Substitutions in a minibinder against TsaE

The target was TsaE, a protein of tRNA threonylcarbamoyladenosine biosynthesis, from a Paracoccaceae bacterium. Its site comprised a strand and the following helix near the C-terminus, together with the neighbouring N-terminal segment.

Target sequence: MTPLVSESESHTQEIAIKLLPYLEAGMVLLLNGPIGAGKSVFARAIISSLLAKSDREEDIPSPTFTLVQSYETEEFEIWHVDLYRIESELEIIELGLEEAFETSLCIIEWGEKLGRFTPDNHIEISFEPMTSFKSGRRLTFTTKDSKYAHRIARALE

Starting binder, 63 residues: MKEYPLVEGGKLLQYSDKVVALEYKGNIYVYQMEPEYLDENGKANIPLVKKVFDEMIRRHEAQ

Predicted structure:
């Protein structure tokens, strides 16, 4: 069990790092999957790597209780959001996400909680256990935007 | 990029040797192929992937 968990985290981190050249302000990444599926590992890998490119190193605590944590880079702000504890639309409205969707790179754990506030254009990243293949996690990228699909494909090749 | 037809109007999109997508009802699902979905040359086994994607669509249509 321990080796499989460690292998899954390394694979998740590798994919996150491959995406870095294609991430920009205005992109919204919705991370979906059960507890412990690798969403936070993926998010932290992106954030820490982007901060390192700006010669910054920060602790990246879980936003489960704070709901939103933002980070400054030289190019754009990153919003790390965890909606797990959200129980109402009023709480979502109070987070101020509409402006962040336009101006920042948003990485949202439990993005299915957004409901009607989900931006029309986004990238969904689903973290699933591999059912018929092997132990570990499968990441599936979903978008309606063919330009985003092409960027994802370039990152994964 | 190559395209292959699937059931119910779906499409298999091949972006590279190891990266494919299912396009179905306006959504594009991008996958990096696991080793068991590659042929002996390390390229996506298109007949196998088509079979899997068709089955995924059929399951969705049955719901």
């Amino acid at each position: 069990m321990t080796p499989l968990v460690s292998e899954s985290e390394s694979h998740t981190q590798e994919i996150a790092i491959k995406l870095l050249p294609y991430l920009e302000a205005g992109m919204v990444l919705l991370l979906n999957g059960p507890i412990g599926a690798g969403k936070s590992v993926f998010a932290r890998a992106i954030i820490s790597s982007l901060l390192a490119k700006s010669d910054r190193e920060e602790d990246i605590p879980s936003p489960t209780f704070t709901l939103v944590q933002s980070y400054e880079t030289e190019e754009f702000e990153i919003w790390h959001v965890d909606l797990y504890r959200i129980e109402s639309e009023l709480e979502i409205i109070e987070l101020g996400l509409e402006e962040a969707f336009e101006t920042s790179l948003c990485i949202i754990e439990w993005g299915e909680k957004l409901g009607r506030f989900t931006p029309d254009n986004h990238i969904e990243i689903s973290f699933e256990p591999m059912t018929s293949f092997k132990s570990g996690r499968r990441l599936t990228f979903t978008t309606k935007d063919s330009k985003y699909a092409h960027r994802i494909a370039r990152a994964l090749e | 990029m190559k395209e292959y037809p699937l059931v119910e109007g779906g499409k298999l999109l091949q972006y590279s040797d190891k990266v494919v997508a299912l396009e179905y009802k306006g959504n594009i699902y991008v996958y990096q192929m696991e080793p068991e979905y590659l042929d002996e040359n390390g390229k996506a086994n298109i007949p196998l992937v088509k079979k899997v994607f068709d089955e995924m669509i059929r399951r969705h249509e049955a719901q």

At the outset, the binder's fourth strand paired with the target's strand, with backbone hydrogen bonds from binder I28 and V30 to target T143 and F141, respectively. Binder Y15 and V19 lay against the target helix. All structures and outcomes here were computed, and none was verified by measurement. Each mutant was built on the working design, the best one up to that point, and compared with it.

1. M56->L seemed inconsequential for predicted binding, and the starting sequence remained the working design. The position lay in the binder's helix, where neither methionine nor leucine made lasting contact with the target, so exchanging these hydrophobic side chains probably changed little at the interface.

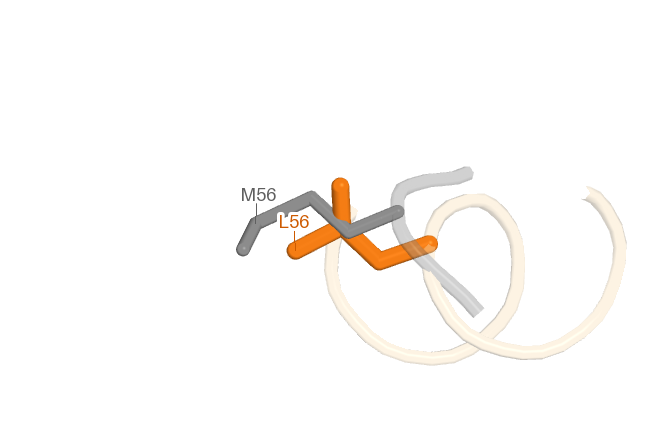
M56->L, with the old side chain gray and the new one orange; target residues, otherwise blue, are too distant to be drawn. Throughout, dashed lines are the polar contacts of just the one model drawn; the text goes by what most predictions agree on, which may be fewer bonds.

2. After I28->H, the binder showed a large loss in predicted affinity, and the mutant was dropped. On the pairing strand, isoleucine had rested against target S146 and A149. Histidine kept those contacts and the backbone bond, and even added a hydrogen bond to the backbone of target T143, but binder Y15 lost touch with target A149. A flat, polar ring probably fitted the start of the target helix less well than a branched hydrocarbon.

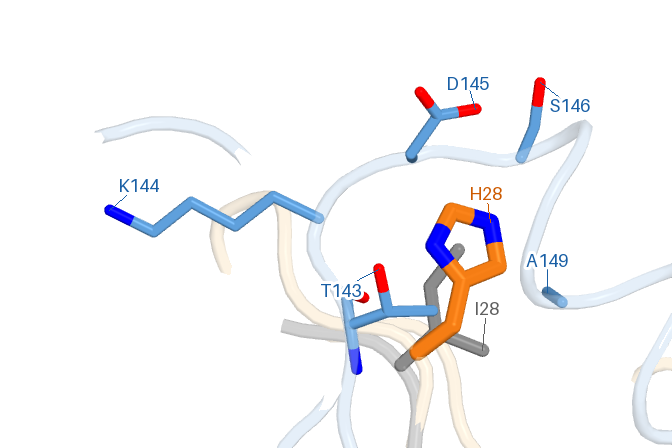
I28->H beside target T143, K144, D145, S146 and A149.

3. With Y15->H in place, the binder was predicted to bind worse, so tyrosine stayed. From its loop, tyrosine had spanned A149, H150 and A153 of the target helix, whereas histidine reached only A153. Binder V30 gained contact with A153, evidently without making up the difference. Alanines leave a shallow surface on a helix, which the larger ring presumably covered better.

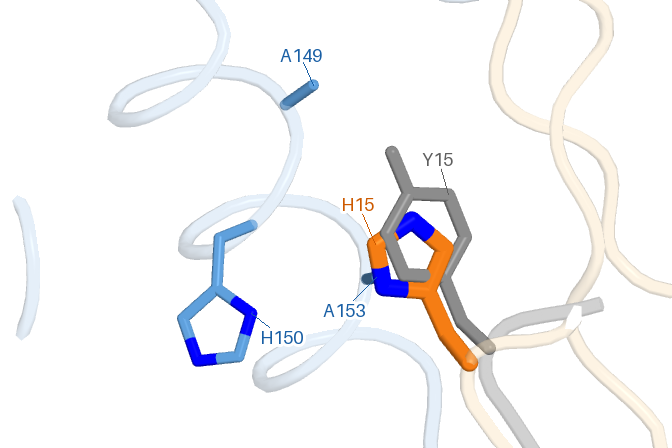
Y15->H beside target A149, H150 and A153.

4. In this binder, Y31->F with E36->D did not appreciably alter modelled binding, and neither was kept. The ring at strand position 31 moved from target T140 to M1 and P3, perhaps trading one patch for a comparable one. In the following loop, E36 had only grazed target K134, so little was at stake when the shorter aspartate made no regular contact.

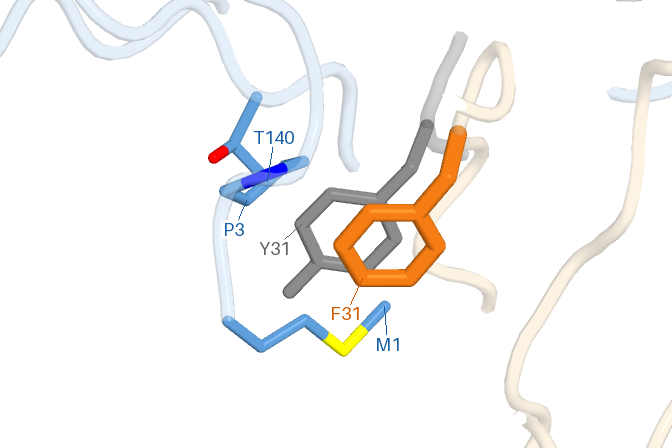
Y31->F beside target M1, P3 and T140.

5. Predicted affinity for Y29->I was improved, and this mutant became the working design. Both side chains lay against target T142, so the contacts did not explain the gain. Isoleucine is β-branched and favors an extended backbone, which may have steadied the pairing strand.

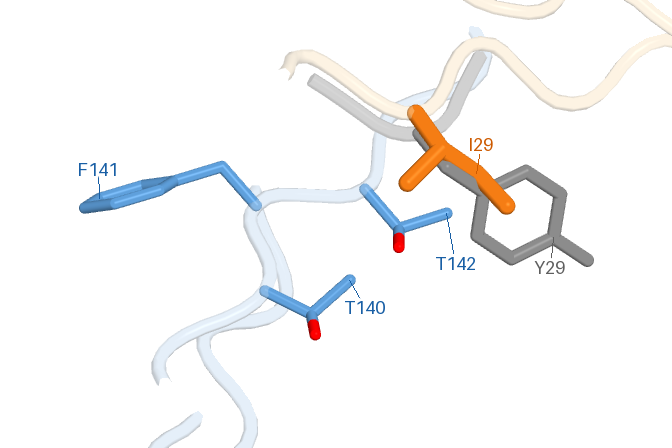
Y29->I beside target T140, F141 and T142.

6. I28->T sent predicted binding sharply downward and was discarded. Threonine preserved the backbone bond to target T143 and still met A149, but no longer packed against T143 or S146. New contacts from binder V19 to target E157, and from binder N27 to target T142 and K144, did not compensate. Since threonine is also β-branched, this result and the histidine mutant together suggested a need for nonpolar bulk of the proper shape.

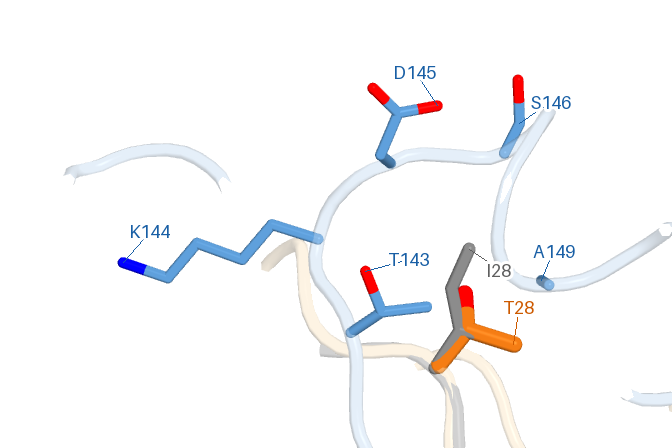
I28->T beside target T143, K144, D145, S146 and A149.

7. M1->P and Q32->K together appeared favorable to computed binding, and both entered the working design. Binder position 1 had no persistent target contact in either form. On the pairing strand, lysine did what glutamine had done, touching target L4 and hydrogen bonding to the backbone of target L156, although it also brought a positive charge near the target's K18. The contacts offered no clear reason for the gain, and neither substitution could be credited alone.

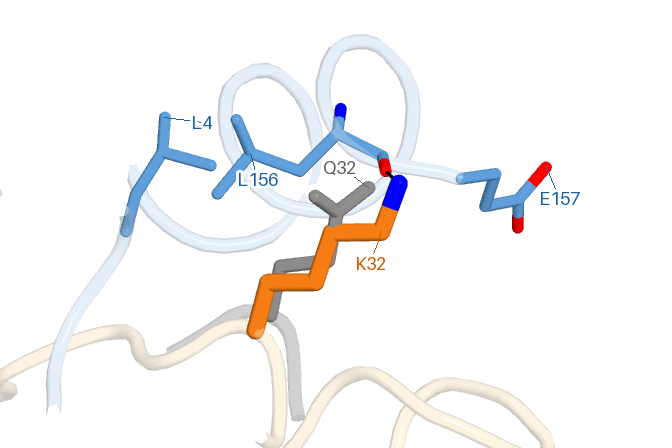
Q32->K beside target L4, L156 and E157.

8. After Y15->T, predicted affinity fell far below that of the working design, which was retained. Threonine touched only target A153, giving up A149 and H150. Binder N27 picked up target T142 and binder V49 picked up target M1, to no apparent avail. As with histidine, a smaller side chain seemed unable to cover this face of the helix.

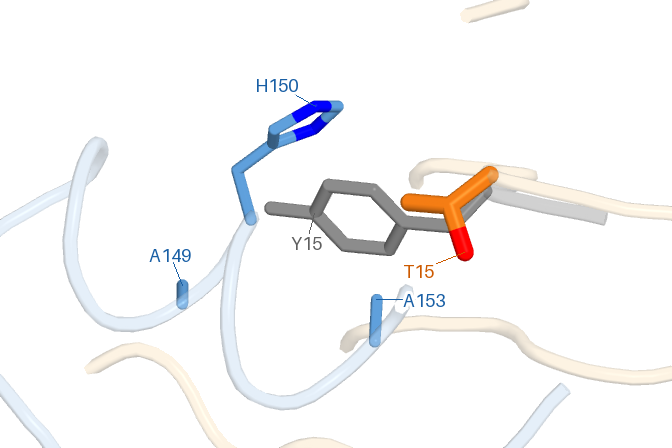
Y15->T beside target A149, H150 and A153.

9. With K51->E in place, the binder was expected to bind about the same, and the substitution was not carried forward. Neither residue at this position in the binder's helix engaged the target consistently, which probably explained why even a charge reversal was tolerated.

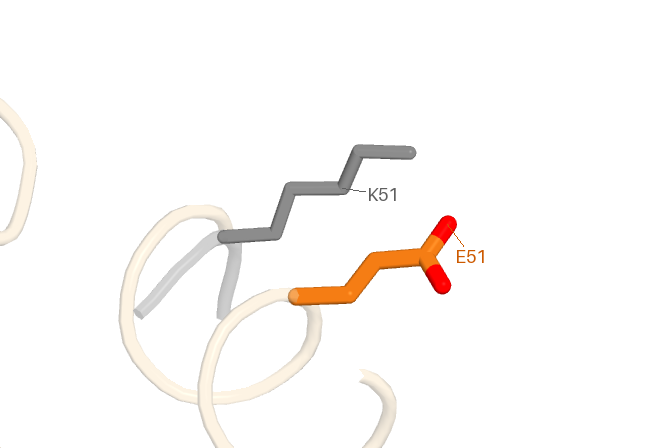
K51->E, with no target residue near enough to be drawn.

10. E34->P left modelled binding essentially unchanged and was not adopted. Glutamate, in the loop after the pairing strand, had leaned on target T2 and V5, while proline made no stable contact. Those interactions apparently contributed little.

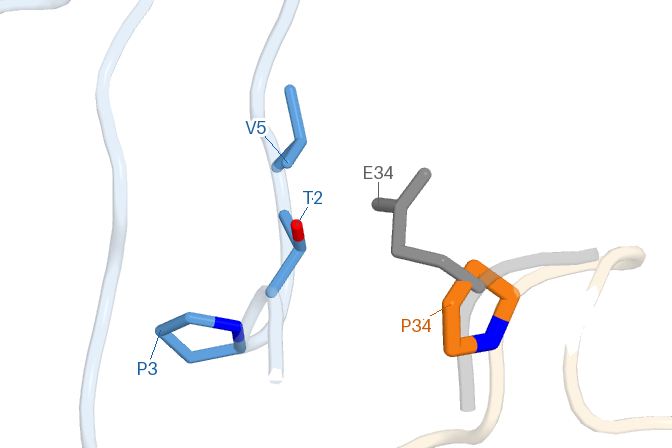
E34->P beside target T2, P3 and V5.

11. Computed affinity for N27->D was effectively unaltered, so asparagine stayed. At the start of the pairing strand, N27 had lain against target K144; aspartate formed a salt bridge with that lysine and touched target T142. A charged pair must give up favorable interactions with water, and that cost may have cancelled the attraction.

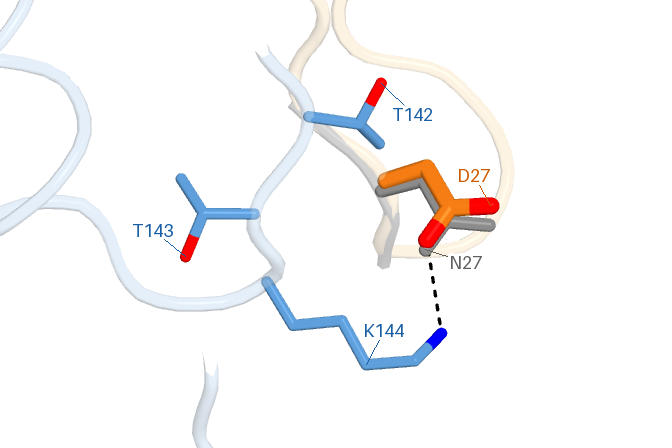
N27->D beside target T142, T143 and K144.

12. V30->M moved predicted binding in neither direction and was set aside. Methionine retained valine's backbone bond to target F141 and its contacts with A149, I152 and A153, and also packed against F141. Along the same strand, however, binder I28 lost target S146 and binder I29 lost target T142. The longer side chain may have gained its packing at its neighbours' expense.

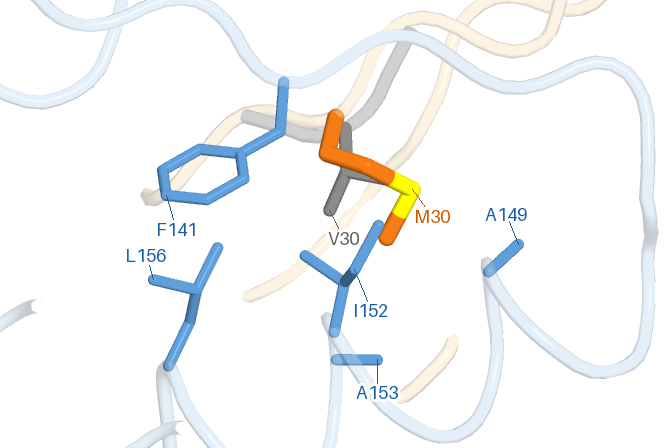
V30->M beside target F141, A149, I152, A153 and L156.

13. E34->I seemed to make no real difference to predicted binding, and the working design stood. Isoleucine touched target E7 in place of T2 and V5, while binder N27 gained target T142 and binder Y31 lost target M1. As with proline, this loop position appeared to have no essential partner.

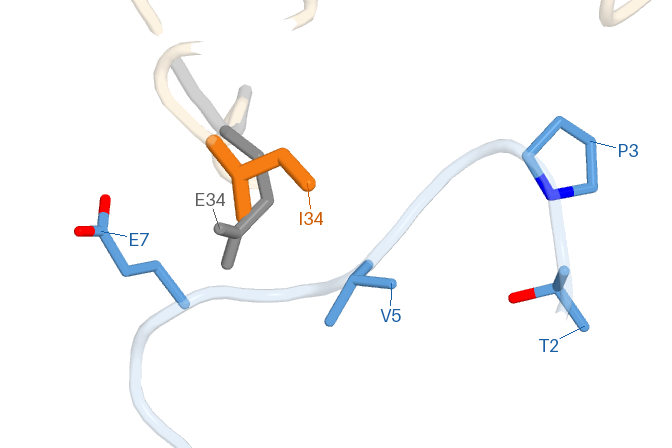
E34->I beside target T2, P3, V5 and E7.

14. After Y37->I and F53->W, the binder showed a loss in computed affinity, and both were rejected. Y37 in the binder's loop and F53 in its helix had each pressed against target M1. Isoleucine maintained contact, but tryptophan only brushed the methionine, and binder Y31 lost it too, although binder N27 gained target T142. Looser hydrophobic packing around target M1 was a plausible cause, but the effects of the two substitutions could not be separated.

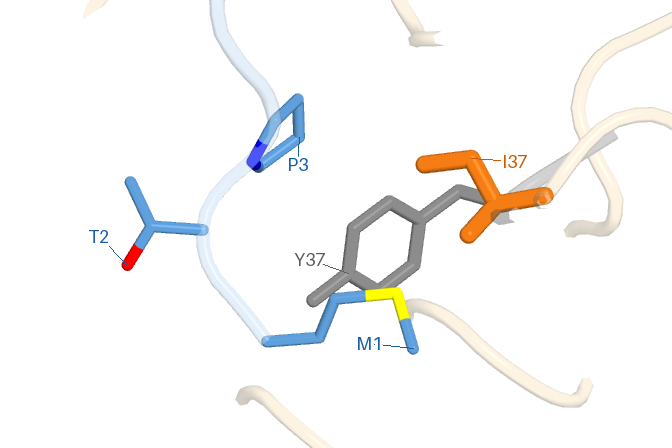
Y37->I beside target M1, T2 and P3.

15. With E34->G and V52->I in place, the binder was predicted to bind much as before, and neither was retained. Glycine gave up the loop's contacts with target T2 and V5. In the binder's helix, isoleucine met target M1 as valine had, while binder Y31 slipped away from it. The result fitted a tolerant position 34 and a conservative exchange at 52, though opposing effects could have been hidden.

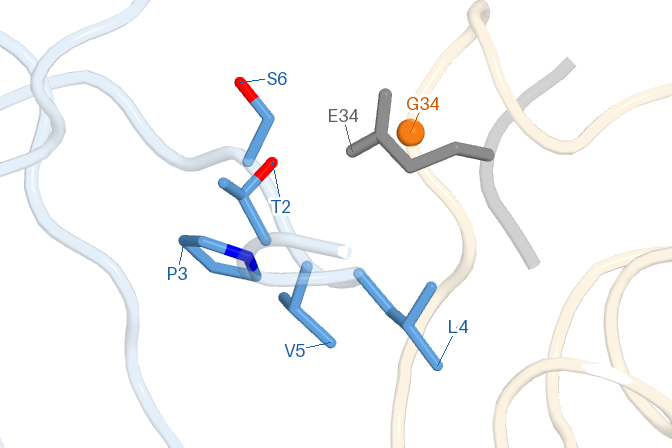
E34->G beside target T2, P3, L4, V5 and S6.

16. In this binder, Y15->W reduced predicted binding, and tyrosine again stayed. Tryptophan reached the same target residues, A149, H150 and A153, and added a hydrogen bond to H150, so the contacts alone did not account for the loss. Set beside histidine and threonine, it suggested that tyrosine's particular size and shape mattered, with the bulkier indole perhaps harder to seat.

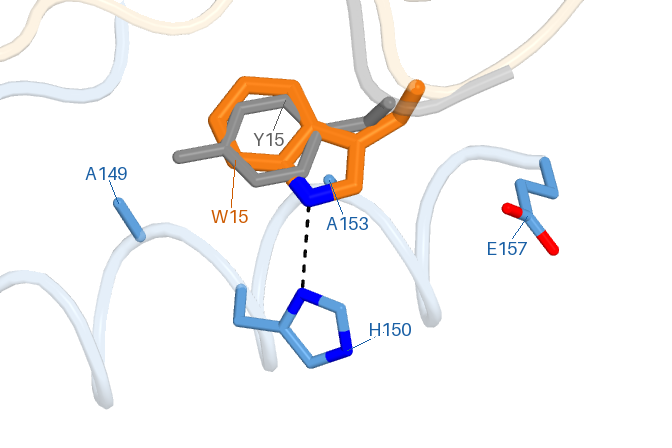
Y15->W beside target A149, H150, A153 and E157.

17. Modelled affinity for A21->G was improved, and the substitution joined the working design. Neither residue, in the binder's third strand, made sustained contact with the target, but the pairing strand's contacts changed. Binder K32 gained a backbone hydrogen bond with target P3, binder Y31 reached target T2, and binder N27 reached target T142, while binder I28 stopped packing against target T143. Removing the methyl group may have let the sheet settle toward the target's N-terminus.

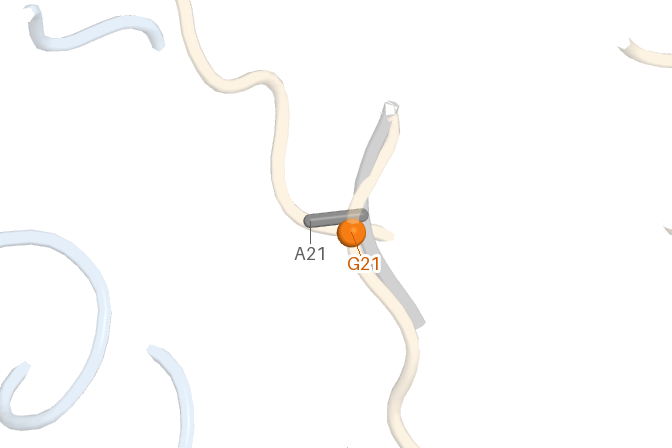
A21->G, with no target residue near enough to be drawn.

The best design overall came from mutant 17. It carried M1->P, A21->G, Y29->I and Q32->K, and was predicted to bind far better than the starting binder, with a confidently modelled interface.

Final sequence: PKEYPLVEGGKLLQYSDKVVGLEYKGNIIVYKMEPEYLDENGKANIPLVKKVFDEMIRRHEAQ

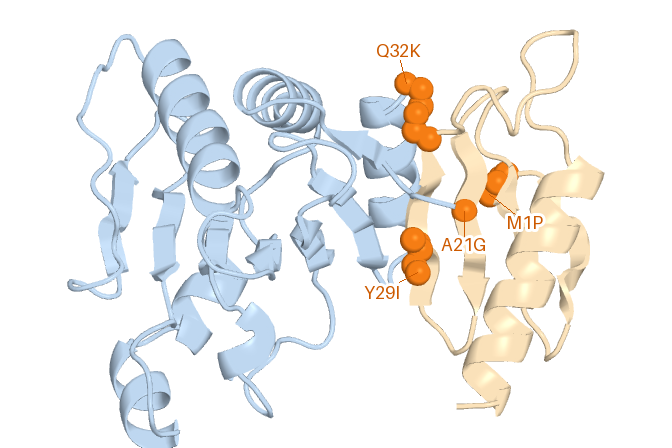
The final complex, with the target pale blue, the binder pale orange and the side chains that differ from the start as orange spheres.

Taken together, the predictions favored a binder strand whose backbone paired with target T143, F141 and P3 through binder positions 28, 30 and 32. Along that strand they preferred isoleucine at 28 and 29, and accepted valine or methionine at 30 and either tyrosine or phenylalanine at 31. Lysine at 32 was favored in company with proline at binder position 1, and glycine at 21 appeared to help indirectly. The target helix was best covered by tyrosine at binder position 15, alongside V19, while binder Y31, M33, Y37, V49, V52 and F53 gave target M1 a largely hydrophobic surround.

The predictions argued against polar replacements at binder position 28, against smaller or bulkier residues at 15, and against the combined change at 37 and 53. Binder positions 34, 51 and 56 tolerated what was tried, and an added salt bridge at 27 brought no clear benefit. On this surface, well-fitted nonpolar packing around the paired strand seemed to count for more than extra polar contacts from side chains.